The starting design is an antibody Fv that sits against a helix of its target, a PqqD family protein from Actinomycetes. Every structure and effect described here is a computed prediction, untested by experiment.

Target: MTPDSVLVFPLNVRIRNYRGKILLGGYEHAFELSESATFMCRQIDGTRTVRDIGQVVAAEFDVDPQTATQDATELFTQLVVADVVTVKE

Starting design: VH: DVQLQESGPSLVKPSQTLSLTCSVTGDSISRGWLSWIRKFPGNRLEYMGFVLIFGGPLYNPSLKSRISITRDTSKNQYYLDLNSVTTEDTATYYCANGLGEYWGQGTLVTVSA VL: DIVLTQSPATLSVTPGNSVSLSCRASQSVIQFVHWYQQKSHESPRLLIKYASTLESGIPSRFSGSGSGTDFTLSINSVETEDFGMYFCQQARRTPWTFGGGTKLEIK

This is the structural model for those sequences.
Amino acid sequence: MTPDSVLVFPLNVRIRNYRGKILLGGYEHAFELSESATFMCRQIDGTRTVRDIGQVVAAEFDVDPQTATQDATELFTQLVVADVVTVKE
Amino acid sequence: DVQLQESGPSLVKPSQTLSLTCSVTGDSISRGWLSWIRKFPGNRLEYMGFVLIFGGPLYNPSLKSRISITRDTSKNQYYLDLNSVTTEDTATYYCANGLGEYWGQGTLVTVSA
Amino acid sequence: DIVLTQSPATLSVTPGNSVSLSCRASQSVIQFVHWYQQKSHESPRLLIKYASTLESGIPSRFSGSGSGTDFTLSINSVETEDFGMYFCQQARRTPWTFGGGTKLEIK
């Protein structure tokens, strides 16, 4: 998975509120998201690249775009590992 | 350089819990994930499960009722517990970081009466 | 679970010749296939990640190709150190699964 990858959520995966926590997951398991990770995941729309998301994150959190892209790439790689995000073919 | 090493008993009796430790030295692994993989006699490999930096473990469904993977990041250690073992759990057990950029040496665990 | 079928089970080759090892997935894994080498009494060694990306420190005679369901590991001019087991692994869907392996042996 690279900064030029486009991501989608699998059909069964949702972002949900549960007892004041933001969770990402499907029927079998879910992962608690931090505030910044929640913002990143909400930018996944099947058309933005990871680099595009990094630029949106950089603007929102007033951070260097290269650093934001690297952080997004690291998060999304682990979400792909967890099978809660996938690379669009 | 990162180094992983498995430790624990080499012989476990049926119905007991197999408990292993993966110790990590060198560079921090806080950026990656840690997996437990086993190799059965006859060269069959099985992913048992892994733990991610942002969340709890993900288990192979075939083991879900028997397996627990935990970590202590202050010690750079990861733990595998497998309950109610049978002779079919005899295997070489590995821990591996990320995609398998680093593997432990493996530890043979024999389940025998 | 996604089943990976590796063929052939055993491949005999004279050093200096080139070989190709096959891995077929029961459903699309896009490019989420990794290849490992395991020699006797050693831990697995990552060779190729994401179908075609050579891992750092792996000789350039190793290459990978494929996408979807059909994947190939190629070894150009096999050397004596290359003999051993080769496994493909998919990381598209949990549980991650391995193929049954191909044994590469001297002819």
């Amino acid at each position: 998975m690279t900064p030029d990858s486009v991501l989608v959520f699998p059909l069964n995966v949702r972002i949900r509120n549960y007892r004041g926590k933001i969770l990402l997951g499907g029927y079998e398991h879910a992962f608690e998201l931090s505030e910044s990770a929640t913002f990143m995941c909400r930018q996944i729309d099947g058309t933005r690249t990871v680099r595009d998301i990094g630029q949106v994150v950089a603007a929102e959190f007033d951070v260097d775009p290269q650093t934001a892209t690297q952080d997004a790439t690291e998060l999304f790689t682990q979400l792909v590992v967890a099978d809660v995000v996938t690379v669009k073919e | 350089d990162v180094q992983l090493q498995e430790s624990g008993p080499s012989l476990v009796k049926p119905s007991q819990t197999l408990s292993l430790t993966c110790s990590v030295t060198g560079d921090s692994i806080s950026r990656g994930w840690l997996s437990w993989i086993r190799k059965f006699p006859g060269n069959r490999l099985e992913y048992m499960g892994f733990v991610l930096i942002f969340g709890g473990p993900l288990y192979n469904p075939s083991l879900k009722s028997r397996i627990s993977i935990t970590r202590d990041t202050s010690k750079n250690q990861y733990y595998l517990d497998l309950n109610s073992v049978t002779t079919e759990d005899t295997a070489t057990y590995y821990c591996a970081n990320g995609l398998g950029e680093y593997w432990g040496q493996g530890t043979l665990v024999t389940v025998s009466a | 679970d996604i089943v990976l079928t590796q063929s052939p089970a055993t491949l005999s080759v004279t050093p200096g010749n080139s070989v190709s090892l096959s891995c077929r997935a029961s459903q699309s894994v896009i490019q989420f296939v990794h290849w490992y080498q395991q020699k006797s009494h050693e831990s697995p060694r990552l060779l190729i990640k994401y179908a075609s990306t050579l891992e750092s420190g792996i000789p350039s005679r190793f290459s990978g190709s494929g996408s979807g369901t059909d994947f190939t590991l190629s070894i150009n001019s096999v050397e004596t150190e290359d003999f051993g087991m080769y496994f493909c692994q998919q990381a598209r869907r949990t549980p991650w699964t391995f193929g049954g392996g191909t044994k590469l042996e001297i002819k």

Numbering is sequential along each chain. VH W33, VH F50 and VL W96 gather around the target's V81 on that helix, while VH I53 and F54 meet its Q78. VH L52, F54 and L58 cover F31 on a target strand. VL I30, F32 and R93 reach the target's loop residues E89, V87 and D83, respectively.

The first mutant changes F to W at position 54 of VH, which is predicted to lower binding. In this CDR-H2 position, phenylalanine lies against the target's F31, Q78 and L79. The mutant has no reliable placement, so I can only suggest that the larger ring fits poorly in these surroundings.

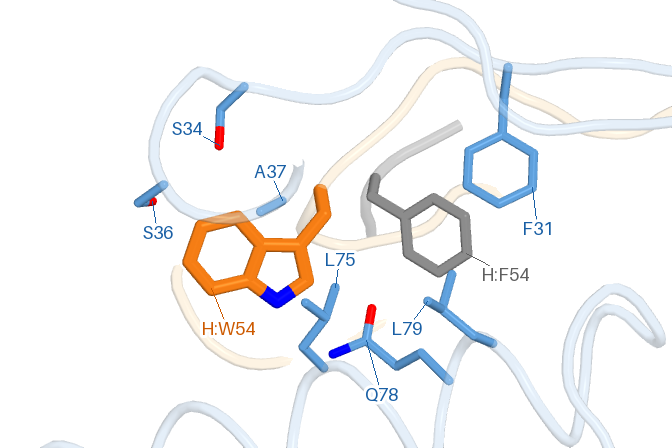
VH F to W at position 54 near target F31, Q78 and L79, with the old side chain gray, the new one orange and target residues blue. Only one of the repeated predictions is pictured each time, with dashes for its possible hydrogen bonds; the text follows the consensus of the predictions, so the two can differ.

In simulations, the mutant with I to R at position 53 of VH is predicted to bind less favorably than the parent sequence. Isoleucine rests against the target's Q78 and hydrogen-bonds to it through the backbone. With arginine the pose becomes uncertain, perhaps because the side chain is too long.

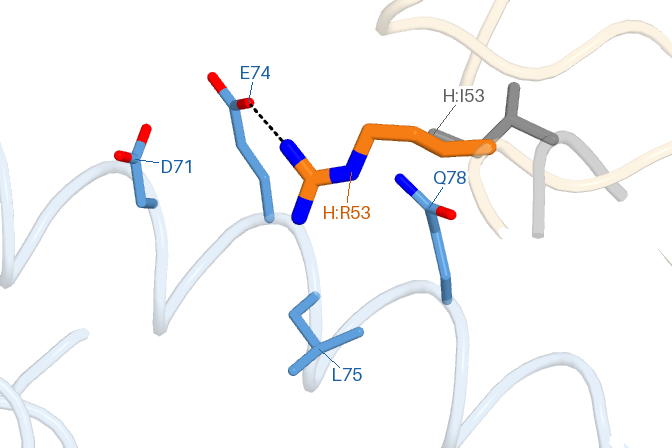
VH I to R at position 53, with target D71, E74, L75 and Q78.

Changing I to F at position 53 of VH appears detrimental to predicted binding. The side chain beside the target's Q78 stays hydrophobic, yet no dependable complex emerges. Phenylalanine and arginine are both larger than isoleucine, which suggests limited room.

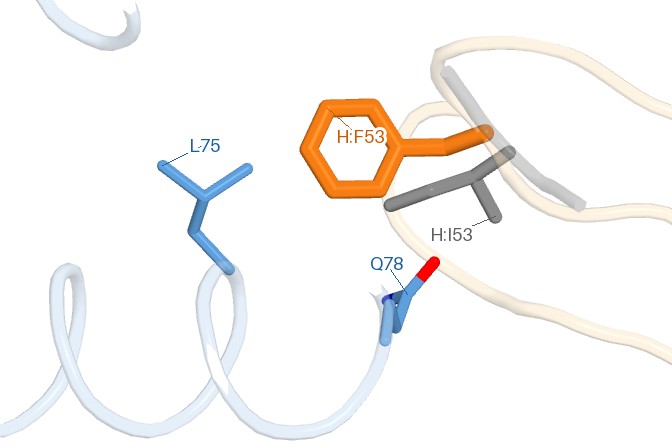
VH I to F at position 53, with target L75 and Q78.

Once W to T at position 33 of VH is made, the modelled interaction is undermined. This CDR-H1 tryptophan spans the target's T77 and V81. Threonine probably cannot cover that much helix, and the mutant finds no convincing pose.

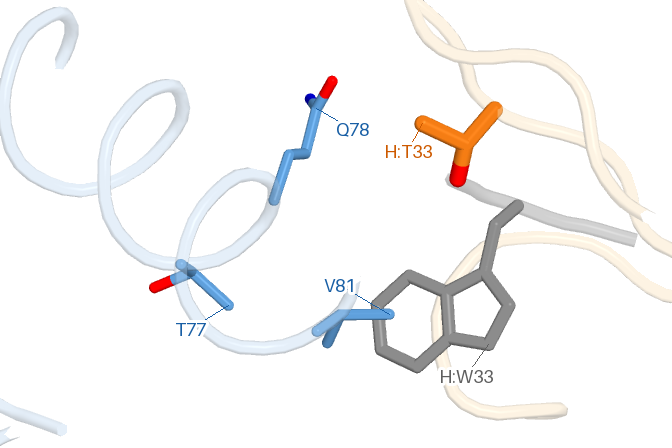
VH W to T at position 33, with target T77, Q78 and V81.

Upon changing I to S at position 53 of VH, the complex is predicted to form far more readily. Serine keeps the backbone hydrogen bond to the target's Q78 and replaces nonpolar contact with a further hydrogen bond. A small hydroxyl side chain seems to suit the glutamine's amide. Elsewhere, VL Y50 gains the target's T2 and VH L58 leaves its F31. This mutant becomes the parent sequence.

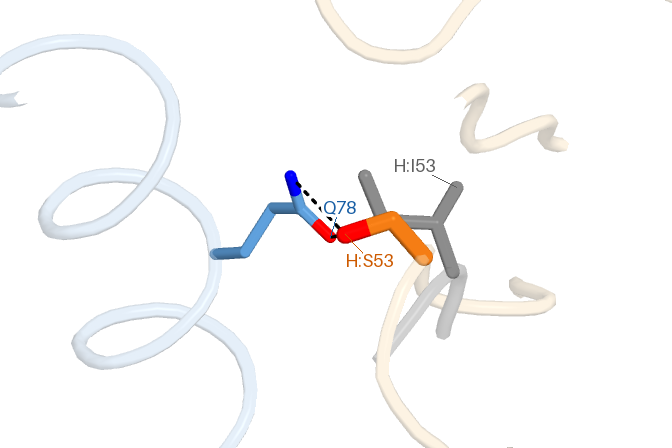
VH I to S at position 53, with target Q78.

With W to F at position 33 and F to W at position 54 of VH, plus Q to V at position 31 of VL, the modelled binder holds the target much less firmly. In the parent sequence, VH W33 now hydrogen-bonds to the target's E74, VH F54 also reaches its L75, and VL Q31 has no lasting contact. The mutant's pose is unresolved, and no single edit can be blamed.

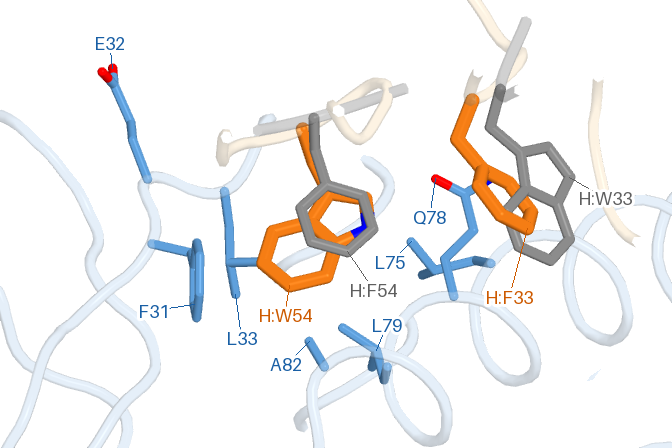
VH F to W at position 54 and W to F at position 33, with target residues including F31, L75, Q78 and L79.

Introducing S to D at position 28, W to F at position 33 and L to V at position 58, all in VH, is expected to lower binding sharply. VH S28 makes no persistent contact, but the other edits affect VH W33 on the helix and VH L58 against the target's H29, V81 and A82. No trustworthy pose separates their effects.

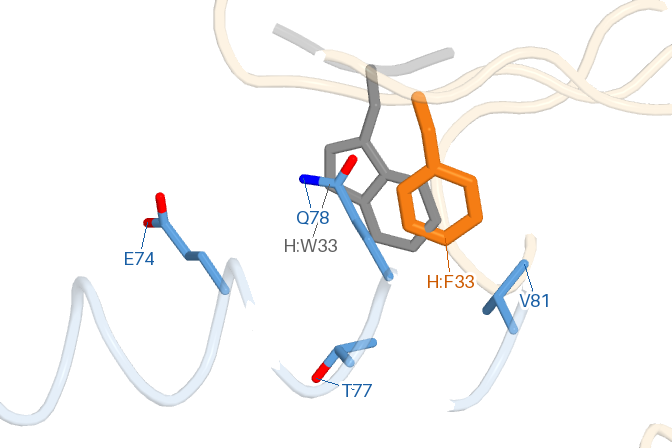
VH W to F at position 33, with target E74, T77, Q78 and V81.

In simulations, the mutant with W to F at position 33 of VH alone is predicted to bind far less favorably than the parent sequence. Tryptophan lies along the target's E74, T77, Q78 and V81. Phenylalanine is smaller and lacks the ring NH that can donate to E74, and either loss could explain why the complex no longer settles. This edit would suffice to account for both preceding results.

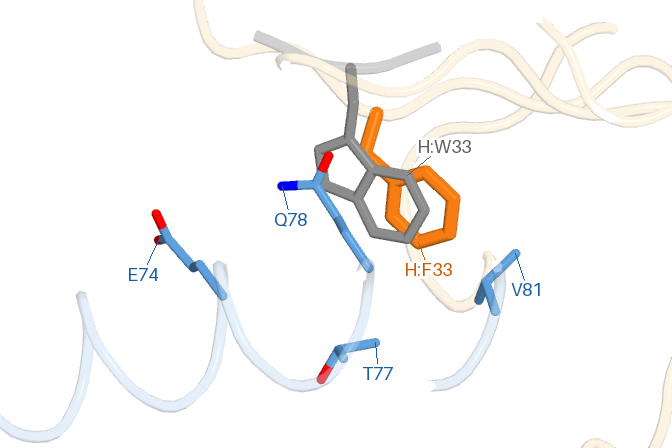
VH W to F at position 33, with target E74, T77, Q78 and V81.

By itself, L to V at position 58 of VH appears strongly detrimental to predicted binding. Leucine touches the target's H29, V81 and A82, whereas the valine mutant cannot be placed with confidence. The shorter side chain may leave a gap given its present neighbours.

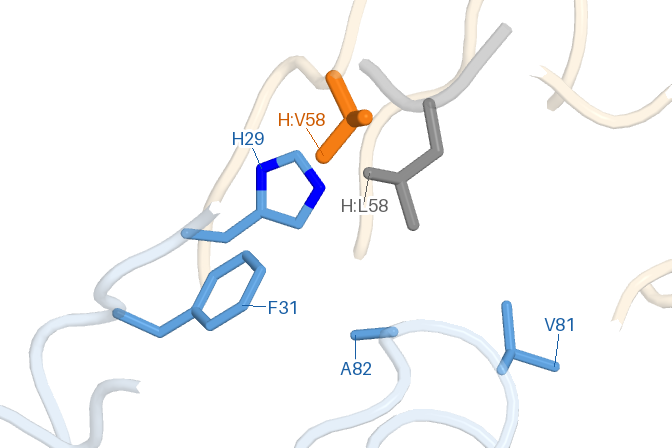
VH L to V at position 58, with target H29, F31, V81 and A82.

Once F to W at position 54 and L to V at position 58 of VH are made together with T to S at position 94 of VL, the modelled interaction is strengthened. VH W54 keeps the target's F31, L75, Q78 and L79, and VH V58 keeps its V81 and A82 while giving up H29. VL S94, in CDR-L3, still touches V81 and adds a hydrogen bond to its backbone.

Each VH edit is predicted to do worse alone, though the tryptophan was tested singly only before VH S53 arrived. A larger side chain may complement a smaller one, or the new hydrogen bond may compensate, but the credit belongs to the combination. All three edits enter the parent sequence.

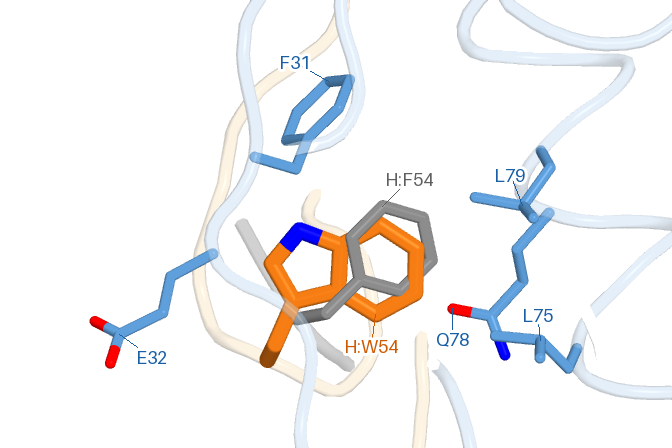
VH F to W at position 54, with target F31, E32, L75, Q78 and L79.

Upon changing W to F at position 33 of VH in this background, the computed complex forms far less readily. Tryptophan still bonds to the target's E74 and covers its T77, Q78 and V81, and phenylalanine again leaves the pose in doubt. The preference for the indole ring seems to persist.

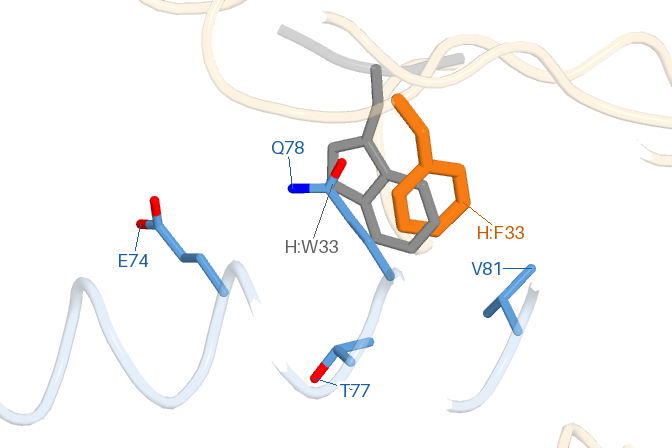
VH W to F at position 33, with target E74, T77, Q78 and V81.

With W to Y at position 54 and V to T at position 58 of VH, plus S to N at position 28 of VL, the binder is predicted to hold the target much less firmly. The VH edits put hydroxyls against largely nonpolar surface, including the target's F31, L79 and V81. The VL edit replaces a serine that hydrogen-bonds to the target's E89. Any could be costly, and the mutant offers no credible pose to consult.

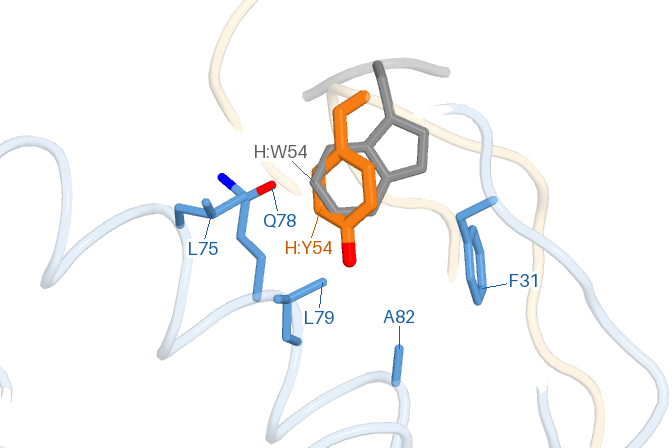
VH W to Y at position 54, with target F31, L75, Q78, L79 and A82.

Introducing E to D at position 101 of VH is expected to leave binding about the same. Neither acid makes steady contact from this CDR-H3 position, so shortening it probably changes little. The parent sequence keeps glutamate.

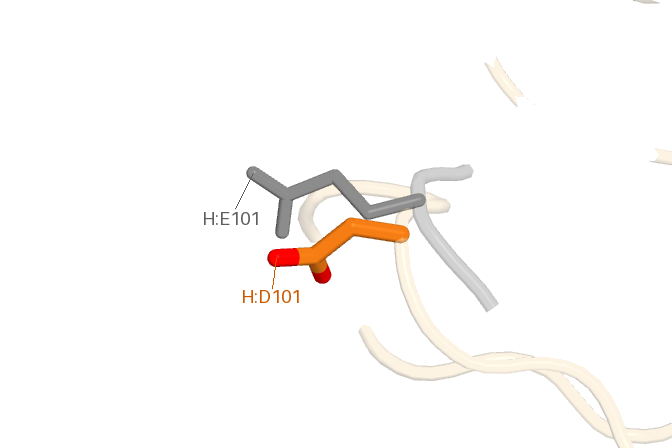
VH E to D at position 101, with no target residue close enough to draw.

In simulations, the mutant with V to F at position 58 of VH is predicted to bind far less favorably than the parent sequence. Valine fits against the target's V81 and A82. A rigid ring may crowd that spot, although without a well-defined pose this remains an inference.

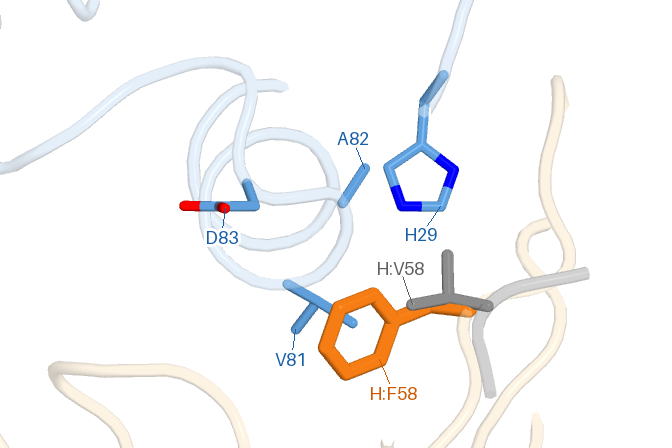
VH V to F at position 58, laid onto the parent sequence's pose, with target H29, V81, A82 and D83.

Changing W to K at position 96 of VL appears strongly detrimental to predicted binding. This CDR-L3 tryptophan covers the target's T77 and V81. Lysine would bring a charge to that uncharged surface while removing a broad ring, which may be why no clear binding mode emerges.

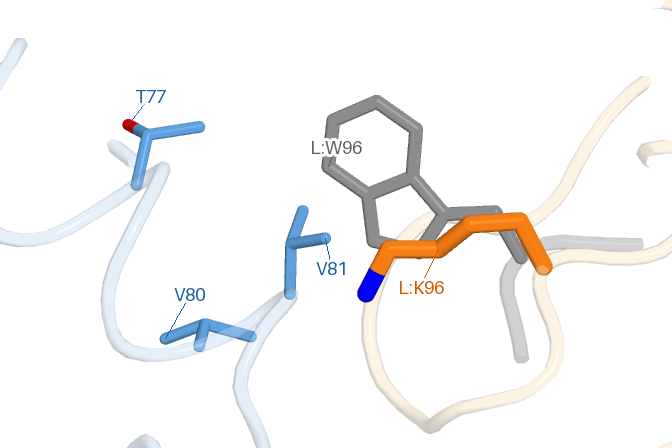
VL W to K at position 96, laid onto the parent sequence's pose, with target T77, V80 and V81.

Once G to N at position 56 of VH is made, the modelled interaction is strengthened. Glycine has no regular contact, whereas asparagine lies against the target's F31. It plausibly extends CDR-H2's cover of that ring, and the edit is kept.

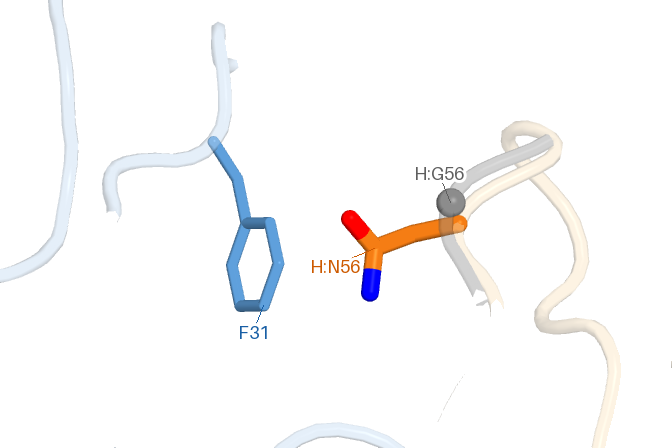
VH G to N at position 56, with target F31.

That mutant is the best overall, with a confidently modelled interface and predicted binding far better than the start. It carries VH S53, W54, N56 and V58, and VL S94.

Final design: VH: DVQLQESGPSLVKPSQTLSLTCSVTGDSISRGWLSWIRKFPGNRLEYMGFVLSWGNPVYNPSLKSRISITRDTSKNQYYLDLNSVTTEDTATYYCANGLGEYWGQGTLVTVSA VL: DIVLTQSPATLSVTPGNSVSLSCRASQSVIQFVHWYQQKSHESPRLLIKYASTLESGIPSRFSGSGSGTDFTLSINSVETEDFGMYFCQQARRSPWTFGGGTKLEIK

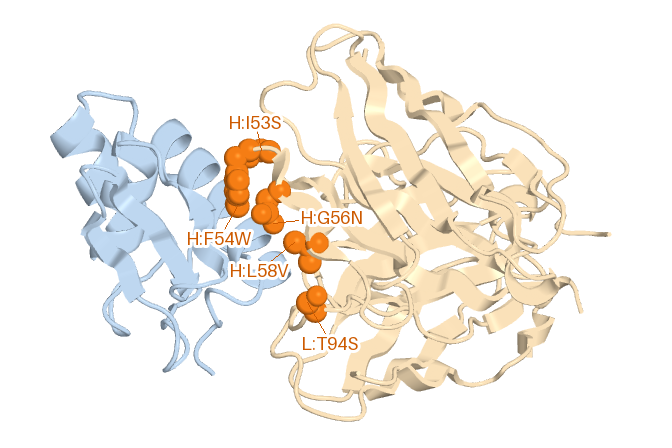
The whole final complex, with the target pale blue, the binder pale orange and side chains that differ from the start as orange spheres.

The predictions favor a binder that encloses the target's helix around T77, Q78 and V81. They want tryptophan at VH 33, which also bonds to the target's E74, and at VL 96. VH 53 does best with a small hydrogen-bonding side chain for the target's Q78. The target's F31 is covered by an aromatic at VH 54 and asparagine at VH 56, while its V81 and A82 suit an aliphatic residue at VH 58. VH W54 and V58 are favored only as a set with VL S94, which bonds to the target's V81 backbone. At the edge, VL S28 and R92 meet the target's E89 and VL Y50 its N-terminus, though none is tested singly.

The predictions argue against bulk at VH 53, smaller replacements for VH W33, phenylalanine at VH 58 and lysine at VL 96. They also warn against discarding an edit for good because it fares poorly alone.